Antibody Fv design against a BetI-type repressor

The target is a BetI-type transcriptional repressor C-terminal domain-containing protein from Streptomycetaceae.

Target sequence: MLSRQVPARERLDAFVDLYLPDGHRDPRWTLWLEVWNRSTTADDETRVRQRELELAWHRDLVALLAEGISRGEFRAVDADRFAVRTRALLDGFGTYLVVGLPGIDREQVLGHVGEHLDTSLLPASSI

Starting Fv, numbered sequentially along each chain: VH: EVQLQQSGTVLARPGTSVKMSCKASGYTLKFYAMHWVKQRPGQGLEWIGSIYPLEGDINYKQKFKGKAKLTAVTSASTAYMEVNSLTNEDSAVYYCTRKYFAGMLDYWGQGTLVTVSA VL: DIQMTQTTSSLSASLGDRVTIGCRASQDVLFMLNWYQQKPDGAVRLLIYYILILQSGVPSRFSGSGSGTHFSLTISNLEQEDIGTYFCHQLLSSTATFGSGTKLEIK

The predicted pose of the binder on its target:
Amino acid sequence: MLSRQVPARERLDAFVDLYLPDGHRDPRWTLWLEVWNRSTTADDETRVRQRELELAWHRDLVALLAEGISRGEFRAVDADRFAVRTRALLDGFGTYLVVGLPGIDREQVLGHVGEHLDTSLLPASSI
Amino acid sequence: EVQLQQSGTVLARPGTSVKMSCKASGYTLKFYAMHWVKQRPGQGLEWIGSIYPLEGDINYKQKFKGKAKLTAVTSASTAYMEVNSLTNEDSAVYYCTRKYFAGMLDYWGQGTLVTVSA
Amino acid sequence: DIQMTQTTSSLSASLGDRVTIGCRASQDVLFMLNWYQQKPDGAVRLLIYYILILQSGVPSRFSGSGSGTHFSLTISNLEQEDIGTYFCHQLLSSTATFGSGTKLEIK
Repeated sequence: MLSRQVPARERLDAFVDLYLPDGHRDPRWTLWLEVWNRSTTADDETRVRQRELELAWHRDLVALLAEGISRGEFRAVDADRFAVRTRALLDGFGTYLVVGLPGIDREQVLGHVGEHLDTSLLPASSI
Repeated sequence: EVQLQQSGTVLARPGTSVKMSCKASGYTLKFYAMHWVKQRPGQGLEWIGSIYPLEGDINYKQKFKGKAKLTAVTSASTAYMEVNSLTNEDSAVYYCTRKYFAGMLDYWGQGTLVTVSA
Repeated sequence: DIQMTQTTSSLSASLGDRVTIGCRASQDVLFMLNWYQQKPDGAVRLLIYYILILQSGVPSRFSGSGSGTHFSLTISNLEQEDIGTYFCHQLLSSTATFGSGTKLEIK
């Protein structure tokens, strides 16, 4: 991790990079998709594990957003609601990458996510 | 750079309390949970609890409820742990460590040695 | 709480050896399983997170594997600096849990 205070936007990039799969058949995401696949028929134990993991990611993203907002680096958005929407976007693109959809690669996904973050979070004065 | 600087060695008498500090630099304490870990001589790492200042969330391992008290002063970038009613079993090194993304405890303090003796 | 078990408390090996340290969880921790190294002087550092991803600055001779409830840390080509105690750790539940540790010594 960086040894100095890092701009909140760069920390958000690091979060996105950690969240997304490396690409087709990423082992972590393959396991995660198996959890999702079972959730429609899953017992209570499986649903608890899924909820715990989703909550952990959600809390990490909320904390990152709240820090950026408090430092004036991001617009004053509702961090919890923004995190819900951003994670849905990341889950969608992550799924595309891990299943290997033709015509979609990691560079394109990072570009899409980056544009969303820039247009939604950056203060008007930096546009 | 992220650093966790812990307070110095404590020599304490049984039945008293000790309050130790963990000063964070290189990041904003408010937005990341601080975890505390105990290690008795020759033994492994034992989780005590955590404090997350942003949400005011404090969690303890059951055996430490009422024994340890976690606080944080975000304006001073410092987390604290107080251990009360000291006995010889409280003689240990106590670590603070920052929780980062993905459950990582990515930076550790140097430890505070507490020795309890009559 | 999720209990973490490391059945091997100590392990002796020679320089250059390949060493494997095991860890079991009482419940599925998905991929939220990390490994820590404690040096003889007491310093602790994160080695591996998400079962298999190396922390920055950790040599590539370290690797992790496993899934669900069974996990392994492997050190290939053992070096003198690898002396220490290795802990597995989970933070999927609301409380963190460390394994009991495996002390690695060089013969």

All structures and binding changes here are computer predictions, not laboratory measurements.

Q: Heavy-chain R98, in CDR-H3, has no consistent contact with the target. What does R98Y do?

A: Predicted affinity is essentially unchanged, so the starting design remains the reference. The tyrosine finds no lasting partner either, which probably explains the tolerance.

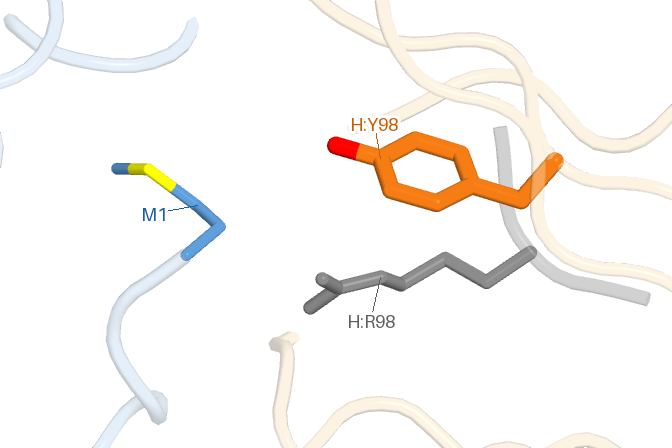
Heavy-chain R98Y with target M1, showing the old side chain in gray, the new in orange and the target in blue. Only one of the repeated predictions is pictured each time, with dashes for its possible hydrogen bonds; the text follows the consensus of the predictions, so the two can differ.

Q: Light-chain L92, in CDR-L3, rests against target L53. How does L92P fare?

A: The calculation has no clear preference, and the reference stays. Proline only grazes target E52, but new polar contacts elsewhere may offset the lost packing.

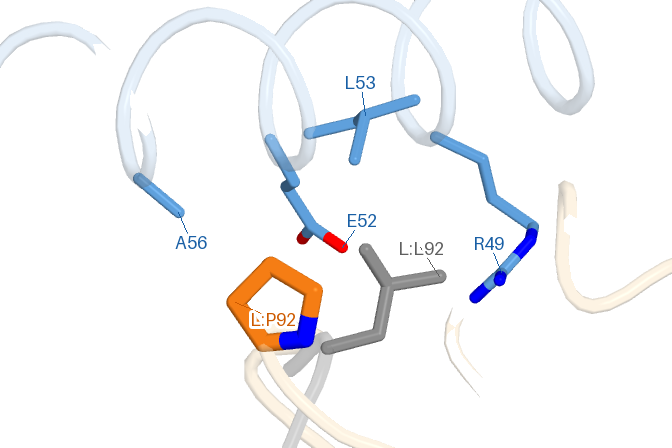
Light-chain L92P with target R49, E52, L53 and A56.

Q: Heavy-chain Y100, in CDR-H3, brushes target D60. What follows from Y100S?

A: The mutant is predicted to bind about as well and is not kept. Serine makes the same glancing contact, suggesting that the ring contributes little.

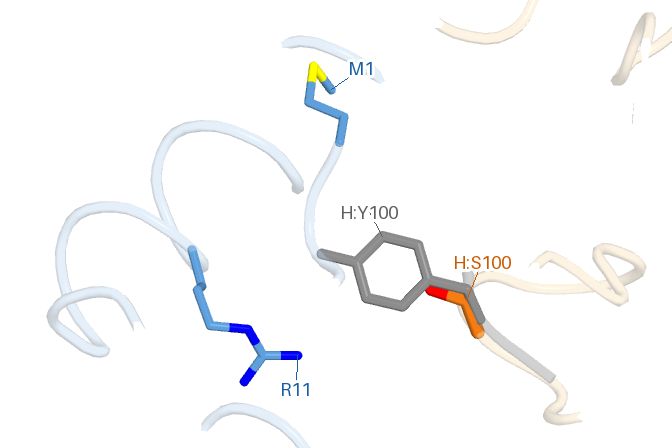
Heavy-chain Y100S with target M1 and R11.

Q: Light-chain Y49, a framework residue, lies against target L18. Does Y49W change anything?

A: Predicted affinity holds level, and tyrosine stays. Tryptophan meets the same leucine, which either aromatic side chain seems able to cover.

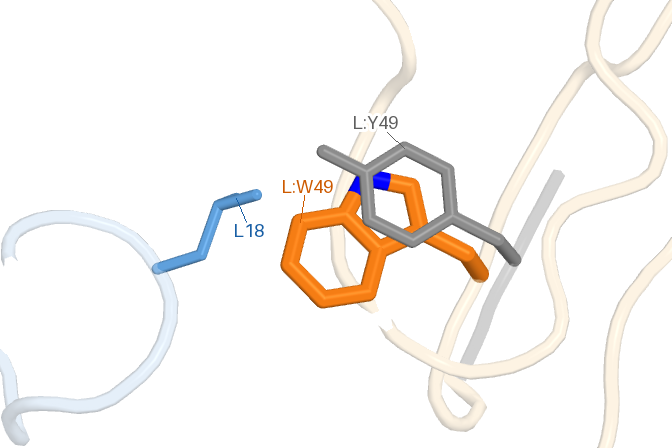
Light-chain Y49W with target L18.

Q: Heavy-chain L54, in CDR-H2, contacts target A63. What does L54F do?

A: Predicted affinity increases, and this mutant becomes the reference. Phenylalanine spans target V62, A63 and A66. The small alanines probably leave a shallow nonpolar patch on the helix that a flat ring covers better than leucine can. A salt bridge also forms between heavy-chain E55 and target R59, though it appears in neutral mutants too.

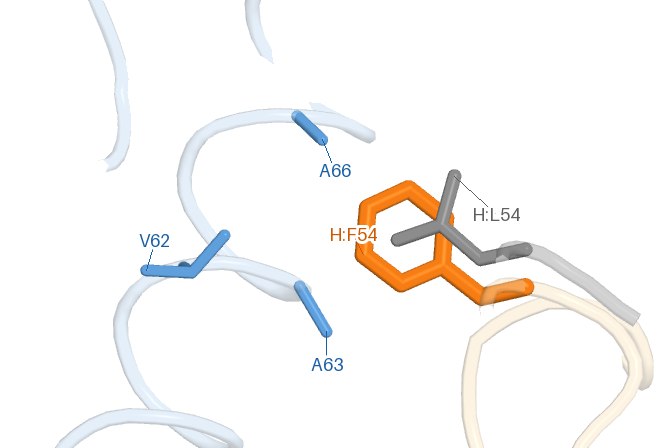
Heavy-chain L54F with target V62, A63 and A66.

Q: Heavy-chain F54 now covers that patch, while light-chain D28, in CDR-L1, skims target R38 and R49. How does heavy-chain F54L/light-chain D28P fare?

A: It is predicted to bind far worse and is discarded. No reliable pose emerges, so its contacts cannot be read. Reverting to leucine presumably gives back the earlier gain, and the size of the drop suggests a further cost from proline, perhaps through a distorted loop.

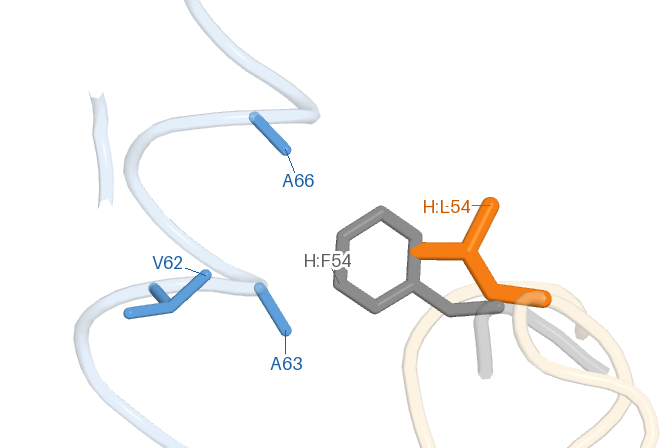
Heavy-chain F54L, overlaid on the reference pose, with target V62, A63 and A66.

Q: Light-chain Q27, in CDR-L1, hydrogen-bonds to target R49. What is the effect of Q27W?

A: Predicted binding is about the same, and the reference stands. Tryptophan leans on target E45 instead, apparently an even trade of a hydrogen bond for packing.

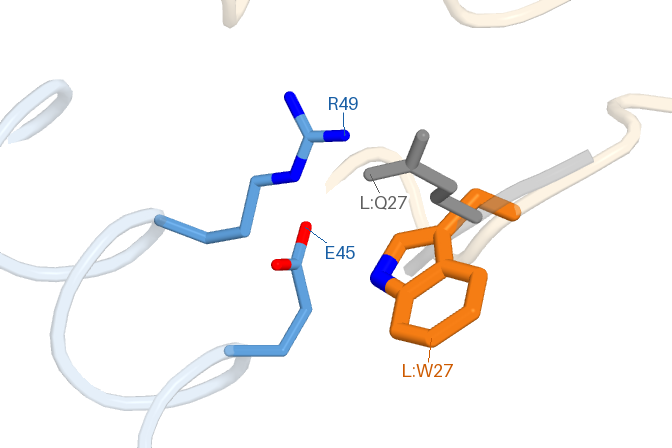
Light-chain Q27W with target E45 and R49.

Q: Heavy-chain Y100 lightly touches target A14 and D60, and light-chain L30, in CDR-L1, sits against target R49 and L53. What does heavy-chain Y100A/light-chain L30Y do?

A: The calculation disfavors the pair, and neither edit is kept. Alanine still grazes target D60, while the new tyrosine meets target V35 and R49 but leaves L53. Since serine is tolerated at heavy-chain 100, the light-chain edit is the likelier cause, though it is not tested alone.

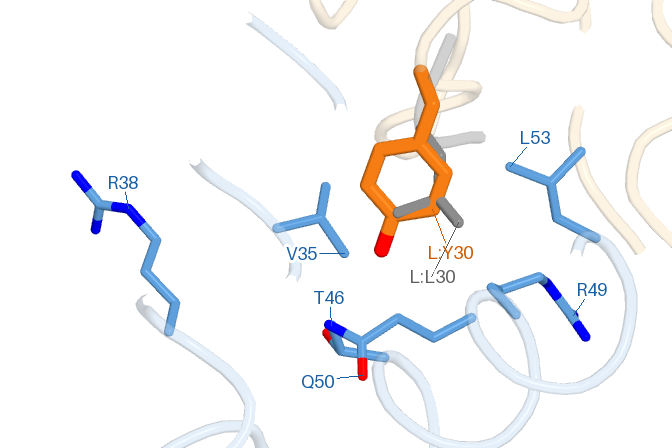
Light-chain L30Y with target V35, R38, T46, R49, Q50 and L53.

Q: Heavy-chain F31, in CDR-H1, lies along target A63, A66 and E67. How does F31P compare?

A: Predicted affinity decreases, so the edit is dropped. Proline contacts target R11 instead. Heavy-chain T28 loses its hydrogen bond to target E67, and heavy-chain F54 loses target V62 and A63, suggesting that the ring at 31 helps seat its neighbors.

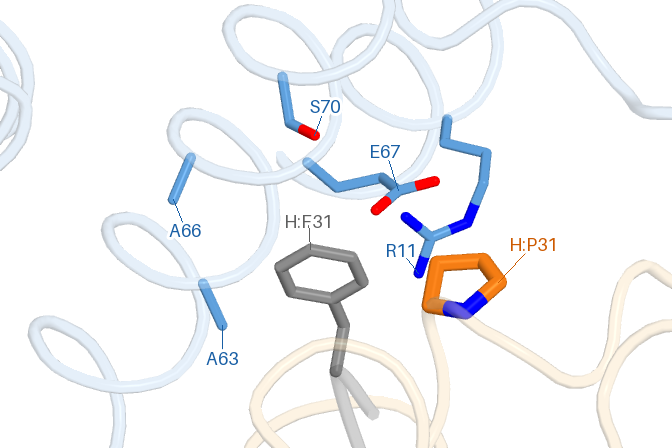
Heavy-chain F31P with target R11, A63, A66, E67 and S70.

Q: Light-chain F31, in CDR-L1, presses against target R28 and L53. What happens with F31L?

A: This mutant is predicted to bind worse and is set aside. Leucine shifts to target L31 and W32. It is still hydrophobic, but probably lacks the reach and flat face needed to bridge target R28 and L53.

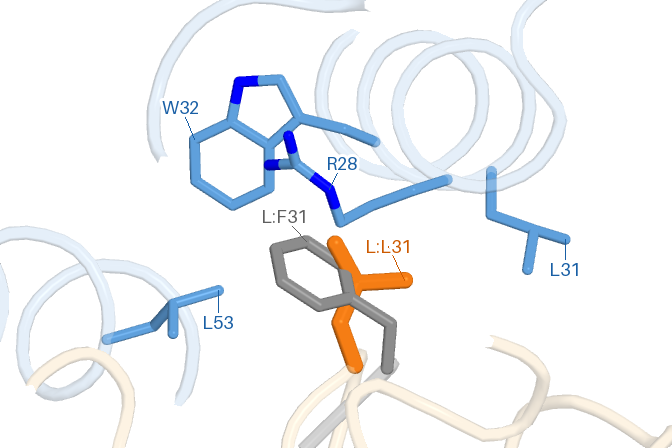
Light-chain F31L with target R28, L31, W32 and L53.

Q: Heavy-chain F31 still contacts target A63, A66 and E67. What does F31Y do?

A: Predicted affinity increases, making this the new reference. Tyrosine keeps those contacts and adds a hydrogen bond to target S70. The gain likely comes from placing a hydroxyl near a polar partner without giving up the ring's packing.

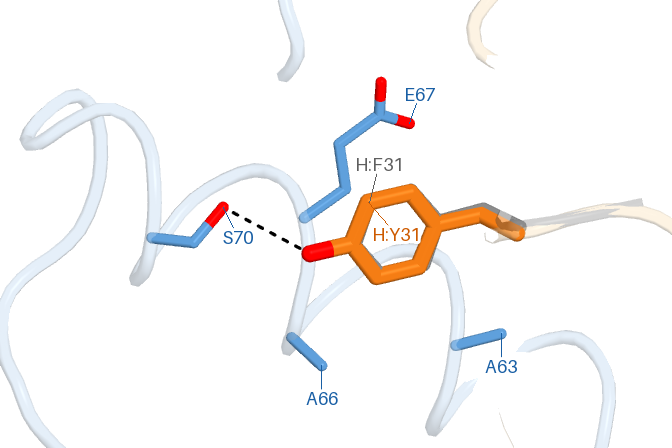
Heavy-chain F31Y with target A63, A66, E67 and S70.

Q: Heavy-chain Y52, in CDR-H2, rests on target R59. How does Y52F fare?

A: It is disfavored by the calculation, and tyrosine stays. Phenylalanine contacts target A63 in place of R59. The hydroxyl may help orient the ring beside the charged arginine, although no hydrogen bond is seen.

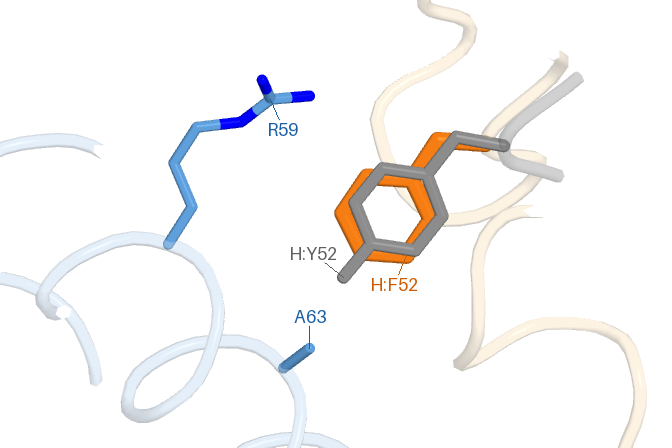
Heavy-chain Y52F with target R59 and A63.

Q: Heavy-chain Y32, in CDR-H1, now just reaches target R11, and heavy-chain M104, in CDR-H3, packs against target L18. What comes of Y32Q/M104I?

A: The mutant is predicted to bind better, and both edits enter the reference. Glutamine has no stable target contact, isoleucine only brushes target L18, and heavy-chain Y52 leaves target R59. These contacts do not explain the gain, and neither edit can be credited alone.

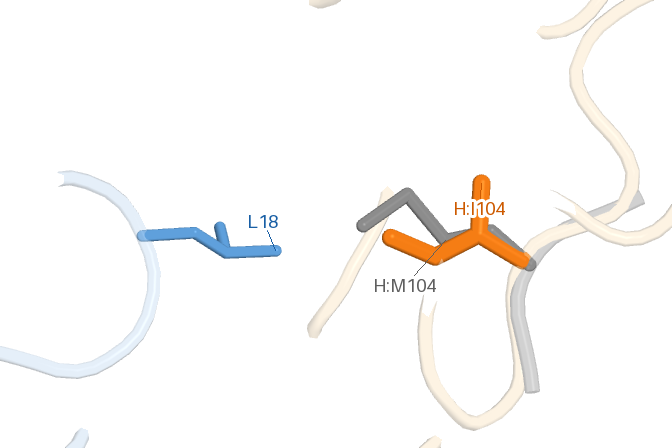
Heavy-chain M104I with target L18.

Q: Light-chain I51, in CDR-L2, makes marginal contact with target L31. Does I51L matter?

A: Predicted affinity hardly moves, and the reference is retained. Leucine is just as peripheral, so the branching of this side chain seems unimportant.

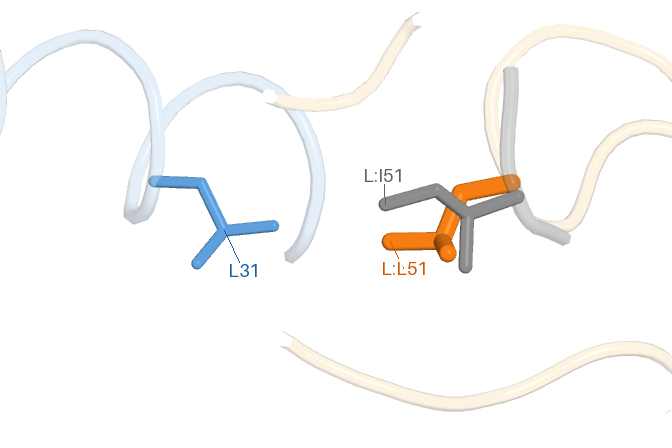
Light-chain I51L with target L31.

Q: Heavy-chain F101, in CDR-H3, sits among target A14, F15, L18, D60 and L64. What does F101D do?

A: Predicted affinity decreases sharply, and phenylalanine stays. Aspartate forms a salt bridge with target R11 and still touches L18, but loses the other packing and brings its negative charge close to target D60. Vacating a largely hydrophobic pocket and adding repulsion probably outweigh the new bridge.

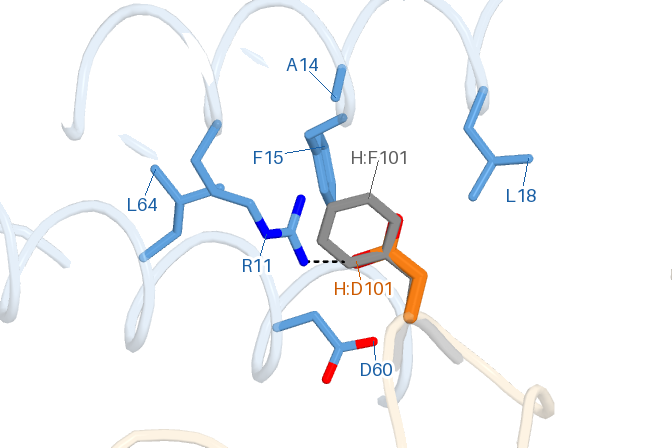
Heavy-chain F101D with target R11, A14, F15, L18, D60 and L64.

Q: Heavy-chain Y31 now contacts target A66, E67 and S70, while light-chain F31 contacts target R28, W32, L53 and W57. How does heavy-chain Y31I/light-chain F31D fare?

A: It is predicted to bind worse and is not carried forward. Isoleucine touches target R11 and E67 without the S70 hydrogen bond, and heavy-chain T28 and F54 lose contacts as they do with heavy-chain F31P. Aspartate gains a salt bridge to target R28 and a hydrogen bond to W32, but gives up L53 and W57. Losing either ring could account for the decrease.

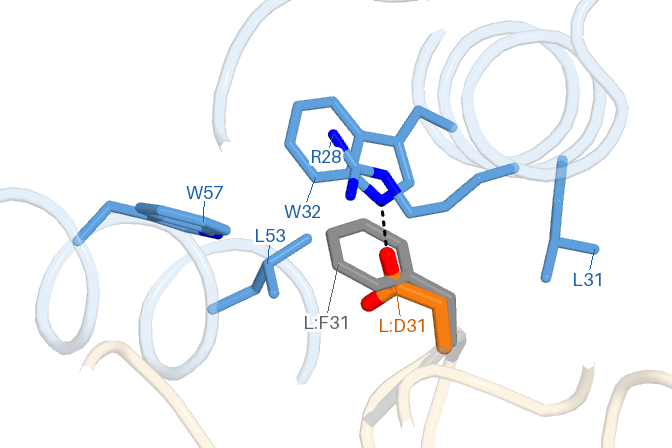
Light-chain F31D with target R28, L31, W32, L53 and W57.

Q: Heavy-chain T28, in CDR-H1, hydrogen-bonds to target Q5 and E67. What is the effect of T28Y?

A: The calculation rates the two about equally, so threonine stays. Tyrosine lies against target Q5, E67 and R71 and hydrogen-bonds to R71, seemingly replacing the old contacts with others of similar worth.

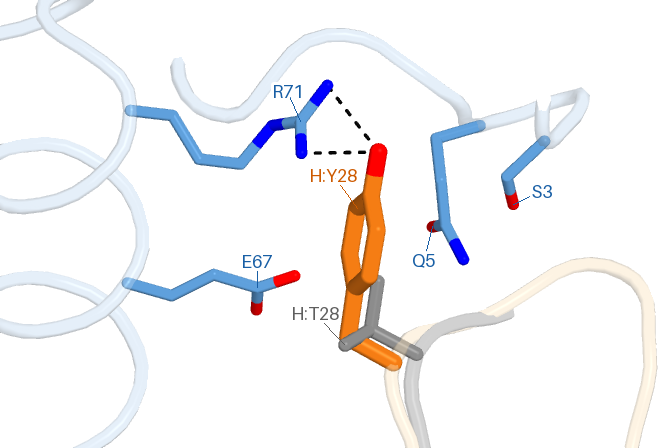
Heavy-chain T28Y with target S3, Q5, E67 and R71.

The best design carries heavy-chain F31Y/Y32Q/L54F/M104I with the original light chain, and is predicted to bind far better than the start, with a confidently modelled interface.

Final sequence: VH: EVQLQQSGTVLARPGTSVKMSCKASGYTLKYQAMHWVKQRPGQGLEWIGSIYPFEGDINYKQKFKGKAKLTAVTSASTAYMEVNSLTNEDSAVYYCTRKYFAGILDYWGQGTLVTVSA VL: DIQMTQTTSSLSASLGDRVTIGCRASQDVLFMLNWYQQKPDGAVRLLIYYILILQSGVPSRFSGSGSGTHFSLTISNLEQEDIGTYFCHQLLSSTATFGSGTKLEIK

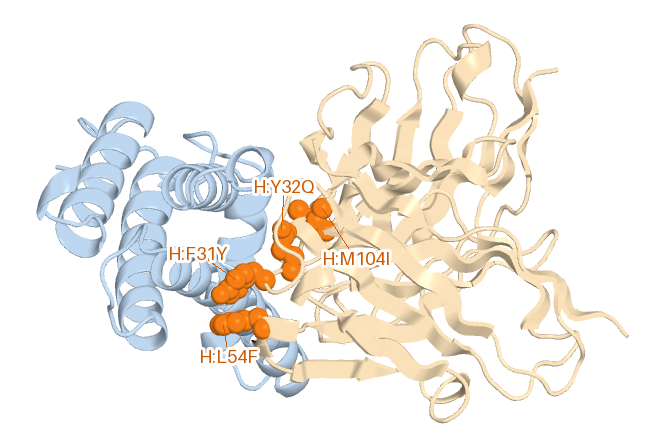
The final complex, with the target in pale blue, the binder in pale orange and side chains that differ from the start as orange spheres.

Against this target, the predictions favor aromatic rings on the nonpolar parts of its helices. Heavy-chain F101 fills the pocket around target F15, L18 and L64, heavy-chain F54 covers target V62, A63 and A66, and light-chain F31 lies among target R28, W32, L53 and W57. Tyrosine is preferred to phenylalanine at heavy-chain 31, where it reaches target S70, and at heavy-chain 52, where the reason is less clear. Around these rings, the best model pairs opposite charges: heavy-chain K99 with target D60, and heavy-chain E55 and D57 with target R59.

The predictions disfavor smaller side chains at heavy-chain 31, 54 and 101 and light-chain 31, especially an acid beside target D60, and they suggest caution with proline in CDR-H1 or CDR-L1. Edits that merely exchange one peripheral contact for another tend to leave predicted affinity where it is.